# Side-chain replacements in a minibinder against an ArsR/SmtB regulator

The target is a metalloregulator ArsR/SmtB family transcription factor from Actinomycetes.

Target sequence: MNASPAVDGVVVELCAVLGDETRWQILTLLGARAASASELSRELPVSRQAIAKHLELLAQVGLAERERAGREVRYRALGSRLTELAEQLETIGRGWDVRLARLKDVAESLPQE

Starting binder sequence: QKLEFDREAYDFFSDLAKEAKDEDFREGFESTADFLKNVAESSESDYWYALVIGYDLADDYEEQLAQ

All structures and binding changes described here come from computer prediction, not from laboratory measurement.

## The binder's N-terminal loop and helix 3

Trial 1, D6E/Y49A, comes out far behind in the prediction against the baseline, the best design so far and at this point the starting one. In the baseline, binder D6 forms a salt bridge from a loop to target R68, while Y49 in helix 3 rests against target A52 and K53. The variant cannot be placed reliably on the target. Removing the ring probably costs packing, but the longer acid at position 6 may also contribute.

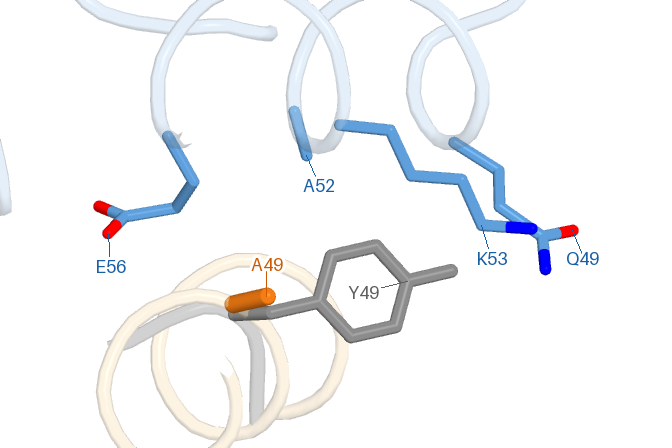
Y49A is shown beside target Q49, A52, K53 and E56, with the old side chain in gray, the new one in orange and target residues in blue. Throughout, dashed lines are the polar contacts of just the one model drawn; the text goes by what most predictions agree on, which may be fewer bonds.

In trial 2, Y55Q lowers predicted affinity. Binder Y55, in helix 3, hydrogen-bonds to target R68 and lies against target R71. Glutamine can still form hydrogen bonds but has no ring, and the model finds no dependable binding position. In this sequence context, the tyrosine's contacts appear to help hold the binder in place.

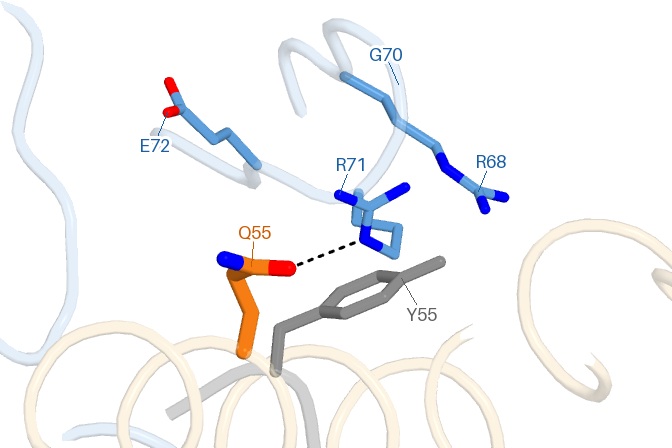
Y55Q is shown with target R68, G70, R71 and E72.

Trial 3, E44W, is predicted to bind much more weakly. Binder E44, near the start of helix 3, packs against target R66 and forms a salt bridge with it. Tryptophan adds bulk and removes the complementary charge, which may explain why the arrangement of the complex becomes uncertain.

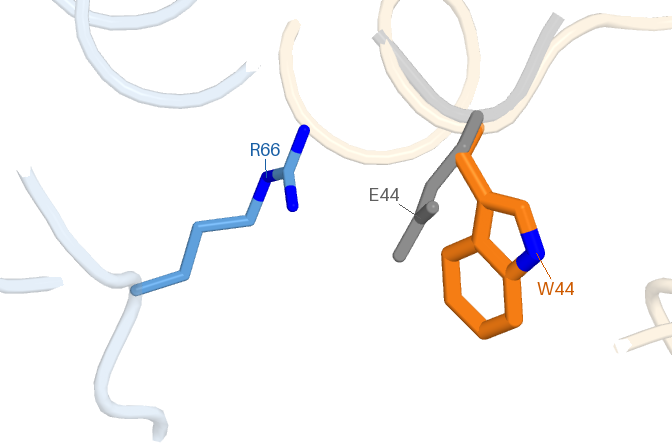
E44W is shown next to target R66.

V52I/A58M, in trial 4, underperforms in silico. Within helix 3, binder V52 sits against target V73, and A58 only grazes target R71. Both replacements enlarge the side chain, so crowding is possible, but the variant has no reliable pose in which to check this, and neither replacement is tested alone.

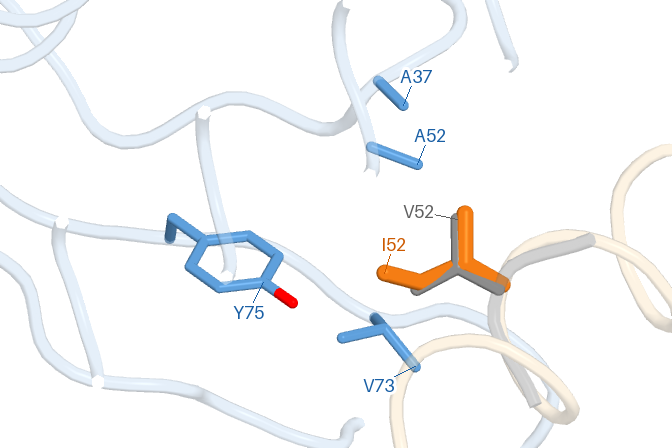
V52I is shown among target A37, A52, V73 and Y75.

In trial 5, E4P/A66K comes out behind in the prediction, with no clearly defined binding mode. Neither binder E4, in the N-terminal loop, nor A66, at the end of helix 3, has a persistent contact with the target. The contacts therefore do not explain the result.

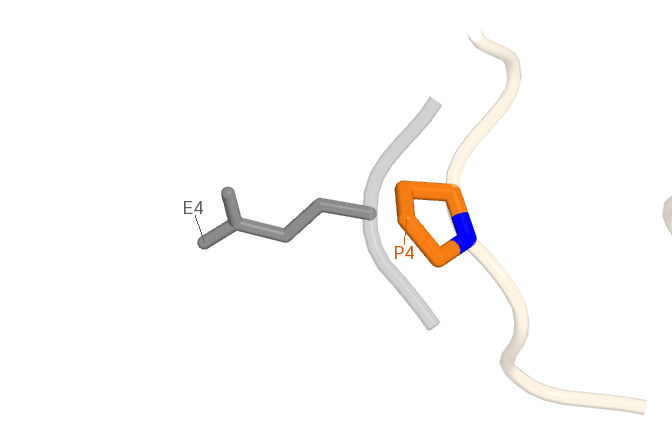
E4P is shown with no target residue near enough to be drawn.

Predicted affinity is lower for D6G in trial 6, and the binder's placement is uncertain. Glycine removes the carboxylate that pairs with target R68 and makes the loop more flexible. Either effect could loosen the loop's attachment. The starting design remains the baseline.

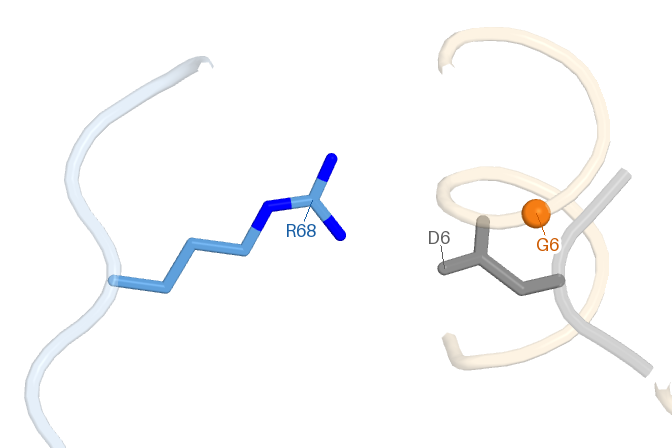
D6G is shown next to target R68.

## Helix 1 and the middle of helix 3

Trial 7, F12D, outperforms the baseline in silico and is carried forward. Binder F12, in helix 1, lies against target R71, whereas the aspartate makes only marginal contact with it. Elsewhere, binder S45 gains a hydrogen bond to target Q60 and binder V52 gains packing against target A52, while binder D59 loses its salt bridge to target R71. An acid is a plausible neighbour for arginine, but the benefit may instead come from a small shift of the whole interface.

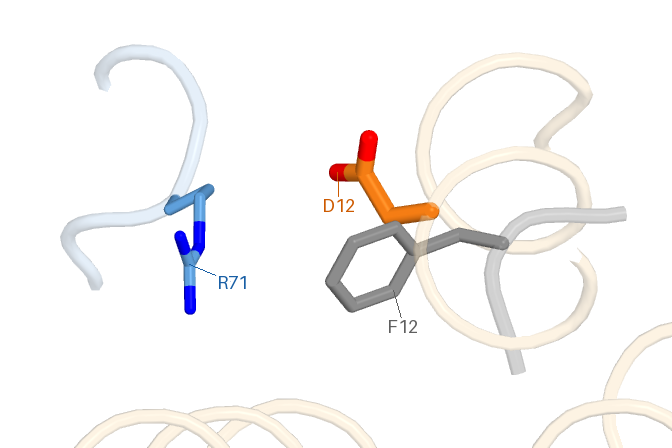
F12D is shown next to target R71.

In trial 8, D12A/Y49Q is predicted to bind far more weakly. Binder D12 has little contact with target R71 to lose, while Y49 covers target A52 and K53, and the variant does not settle convincingly on the target. As in trial 1, a large loss accompanies removal of the ring at position 49. This suggests that the ring matters, although a second replacement is present in each case.

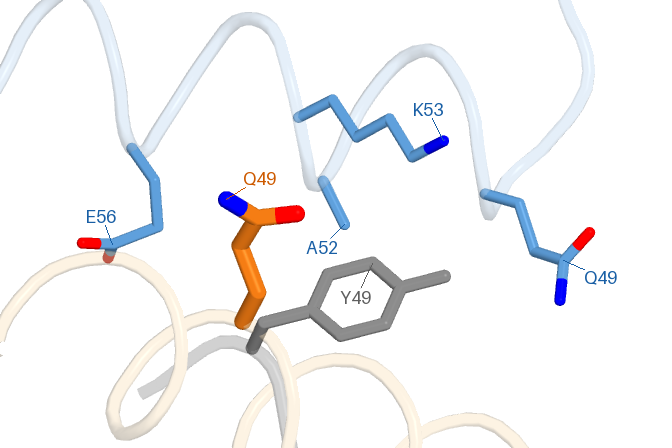
Y49Q is shown with target Q49, A52, K53 and E56.

I53T/D56I, in trial 9, comes out ahead in the prediction and becomes the baseline. Binder I53 packs against target Q49 and A52, which the smaller threonine only brushes. One helical turn along, binder D56 lies against target R48 in the baseline, and isoleucine keeps that contact. Binder S45 loses its hydrogen bond to target Q60. Isoleucine may suit the aliphatic part of the arginine side chain, but the gain cannot be assigned to either replacement alone.

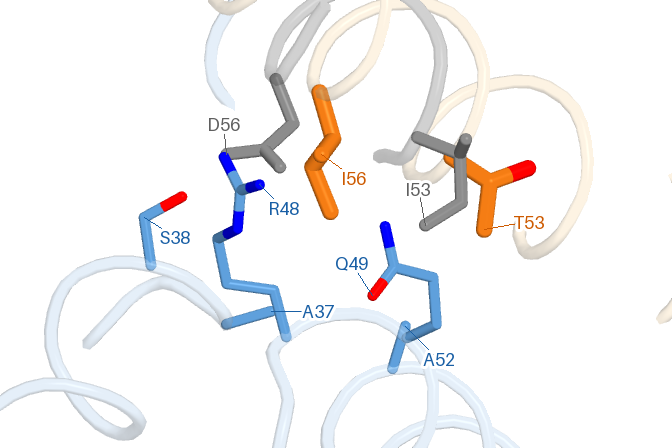
D56I and I53T are shown with target A37, S38, R48, Q49 and A52.

Trial 10, V52A, leaves predicted affinity about the same and is not retained. Alanine still reaches target V73, as valine does. Binder Y55 gains packing and a hydrogen bond with target R68, while binder L51 loses its contact with that arginine. A smaller nonpolar side chain seems to be tolerated here, perhaps because its neighbours adjust.

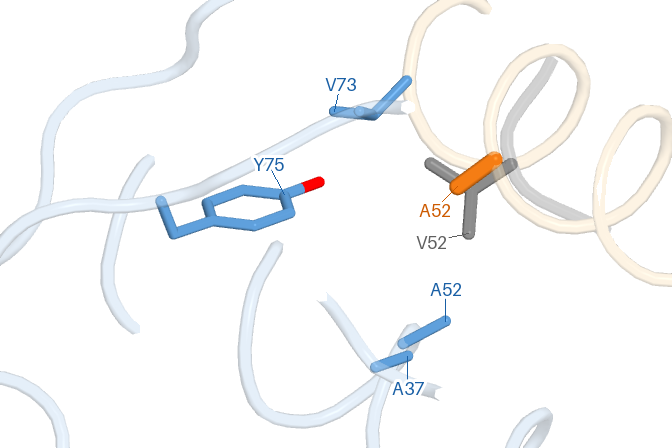
V52A is shown among target A37, A52, V73 and Y75.

## Helix 3 along the target's arginines

In trial 11, Y55D underperforms by a wide margin in silico. Binder Y55 rests on target R71 in the baseline, and the variant has no trustworthy pose. Despite its complementary charge, aspartate may be too short to replace the tyrosine's contact with the arginine.

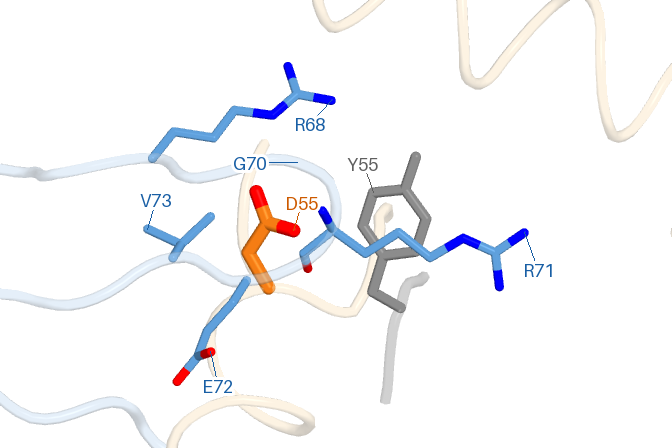
Y55D is shown with the variant laid onto the earlier design's pose, beside target R68, G70, R71, E72 and V73.

Predicted affinity is much lower for E44R/Y55L in trial 12, and the model cannot position the binder with confidence. Arginine at binder position 44 replaces the salt bridge to target R66 with a likely repulsion. Leucine at position 55 offers target R71 neither a ring nor a hydrogen-bonding group. Either change could account for the loss.

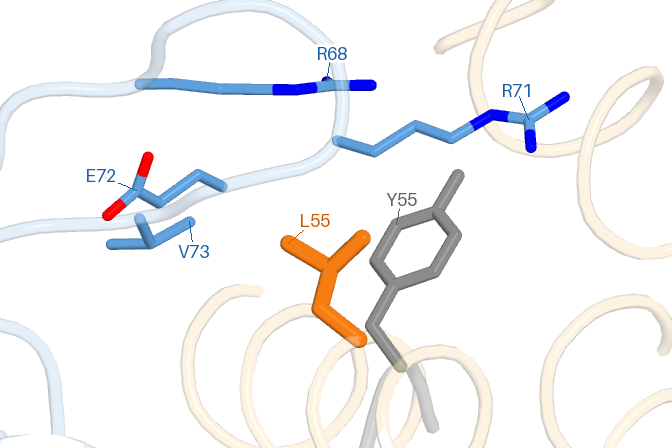
Y55L is shown with target R68, R71, E72 and V73.

Trial 13, L51I/D60E, is roughly level with the baseline in the prediction and is not kept. Isoleucine preserves the packing of binder L51 on target R68. The salt bridge from binder D60 to target R48 gives way to a glutamate that only skims target R48 and Q49. Binder S45 moves its hydrogen bond from target E56 to Q60, which it also packs against, binder I56 gains contact with target Q49, and binder E44 parts from target R66. These gains and losses may offset one another.

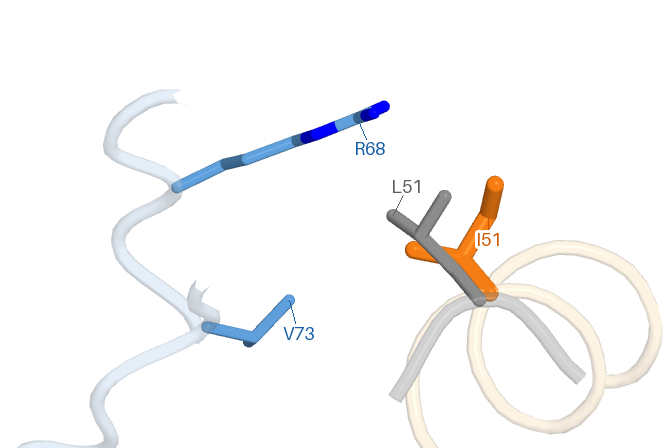
L51I is shown with target R68 and V73.

L51V/Y55N, in trial 14, falls far behind in the prediction. Binder L51 packs on target R68, whereas the shorter valine makes only glancing contact with target R71 and V73. Asparagine keeps the packing of binder Y55 on target R71 and adds a hydrogen bond to its backbone. However, binder S45 loses its hydrogen bond to target E56, and binder E62 loses its salt bridge to target R71. Shortening both side chains may leave this patch too loosely filled for the new bond to compensate.

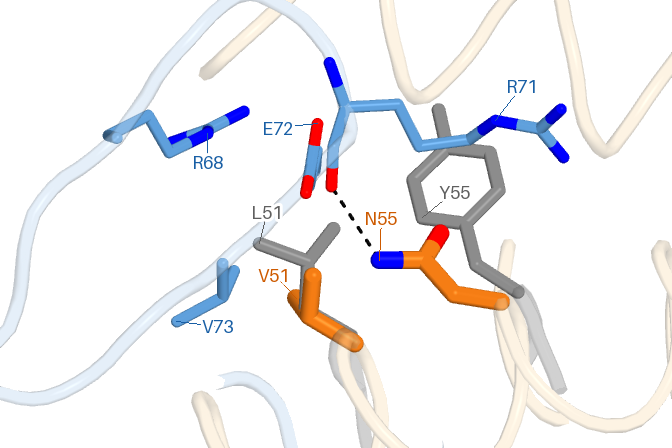
Y55N and L51V are shown with target R68, R71, E72 and V73.

## The aromatic positions and their neighbours

In trial 15, D12F/W48Y is predicted to bind more tightly and becomes the baseline. Binder D12, which by now forms a salt bridge with target R71, reverts to a phenylalanine that packs on it. In helix 3, binder W48 spans target E56, R66, R68 and V73, while the smaller tyrosine keeps to E56 and R66. Binder S45 gains a hydrogen bond to the backbone of target E56, and binder Y55 gains one to target R68. Since F12D is favorable in trial 7, tyrosine is a tempting explanation, but the context differs and W48Y is not isolated.

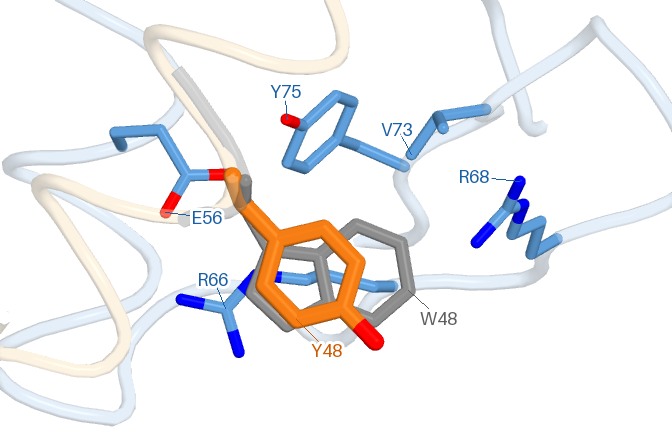
W48Y is shown with target E56, R66, R68, V73 and Y75.

Trial 16, T32I/Y48F, has much lower predicted affinity and yields no dependable complex. Binder T32, in helix 2, has no lasting target contact, while Y48 lies against target E56 and R66. Phenylalanine lacks the polar group that both tyrosine and tryptophan offer these charged surroundings. That may matter, although an indirect effect of T32I cannot be excluded.

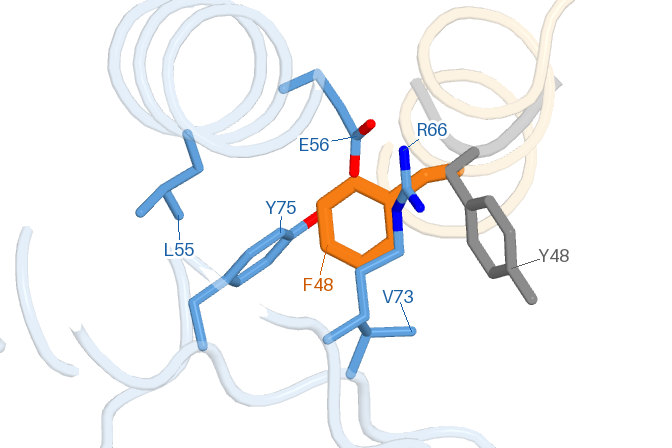
Y48F is shown with the variant laid onto the earlier design's pose, beside target L55, E56, R66, V73 and Y75.

In trial 17, F12M/E44I strongly underperforms in silico. Methionine preserves the packing of binder F12 against target R71. Isoleucine cannot form the salt bridge of binder E44 to target R66 and makes only light contact with target E56 and R66. Together with trial 3, this points to the lost glutamate as the likelier cause.

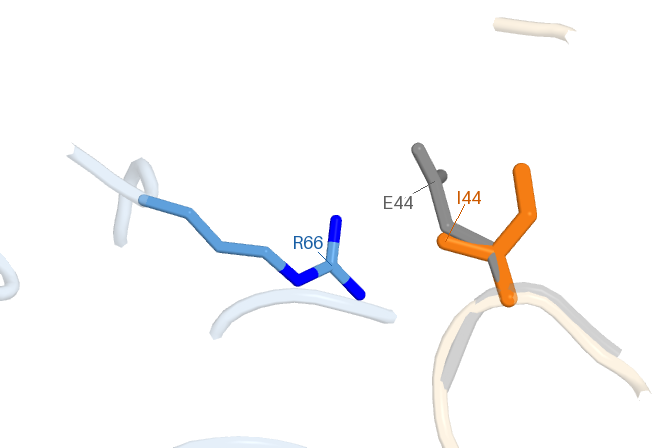
E44I is shown next to target R66.

Trial 18, Y55Q, comes out ahead in the prediction and is retained. Binder Y55 hydrogen-bonds to target R68 and packs on target R71, whereas glutamine hydrogen-bonds to R71. Binder F13 now packs on target R71, and binder Y47 and Y48 engage target R68 through a hydrogen bond and packing, respectively. Binder D59 and E62 lose their salt bridges to target R71, and binder S45 loses its bond to the backbone of target E56. The same replacement lowers predicted affinity in trial 2, so the intervening changes at positions 48, 53 and 56 may allow neighbouring residues to take over the tyrosine's role.

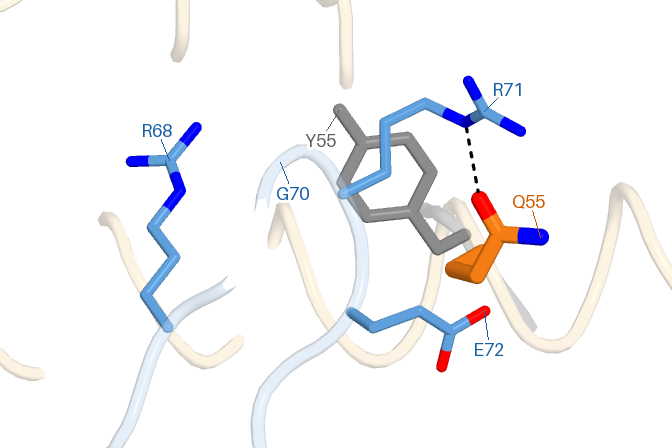
Y55Q is shown with target R68, G70, R71 and E72.

## The resulting interface

The best design overall is that of trial 18, which carries W48Y/I53T/Y55Q/D56I relative to the start. It is predicted to bind much more tightly than the starting design, and its interface is modelled with confidence.

Final binder sequence: QKLEFDREAYDFFSDLAKEAKDEDFREGFESTADFLKNVAESSESDYYYALVTGQILADDYEEQLAQ

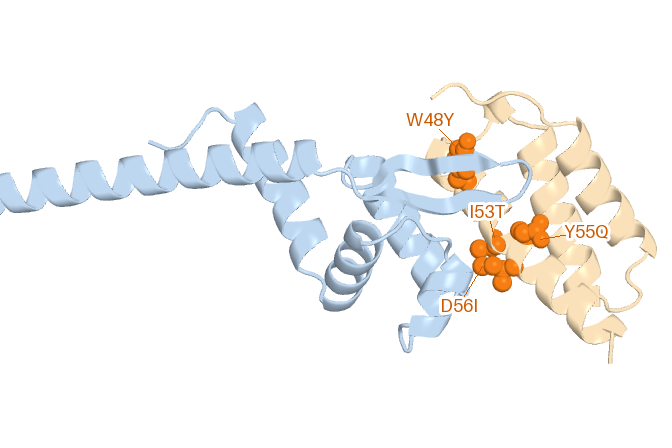
The whole final complex is shown with the target in pale blue, the binder in pale orange and the side chains that differ from the start as orange spheres.

The predictions favor a binder that meets this target's arginines with a combination of charge pairing and packing. Acids are preferred at binder positions 6 and 44, facing target R68 and R66. Binder D60 pairs with target R48, although that bridge can be lost with little predicted change alongside L51I. Binder I56 packs on the same arginine and is favored together with T53.

In the core, the predictions favor tyrosine at binder position 48, against target E56, R66, R68 and V73, and at position 49, against target A52 and K53. Binder Y47 adds a hydrogen bond to target R68. Leucine or isoleucine suits binder position 51, and valine or alanine suits position 52 opposite target V73. Target R71 is best served by packing from binder A9, F12 and F13 and a hydrogen bond from Q55, though glutamine beats tyrosine only in the later sequence context.

The clearest replacements to avoid are glycine at binder position 6, loss of the glutamate at 44 and aspartate at 55. On the weaker evidence of paired replacements, the predictions also disfavor removing the ring at 49, phenylalanine at 48, added bulk at 52 and 58, valine at 51, and leucine or asparagine at 55.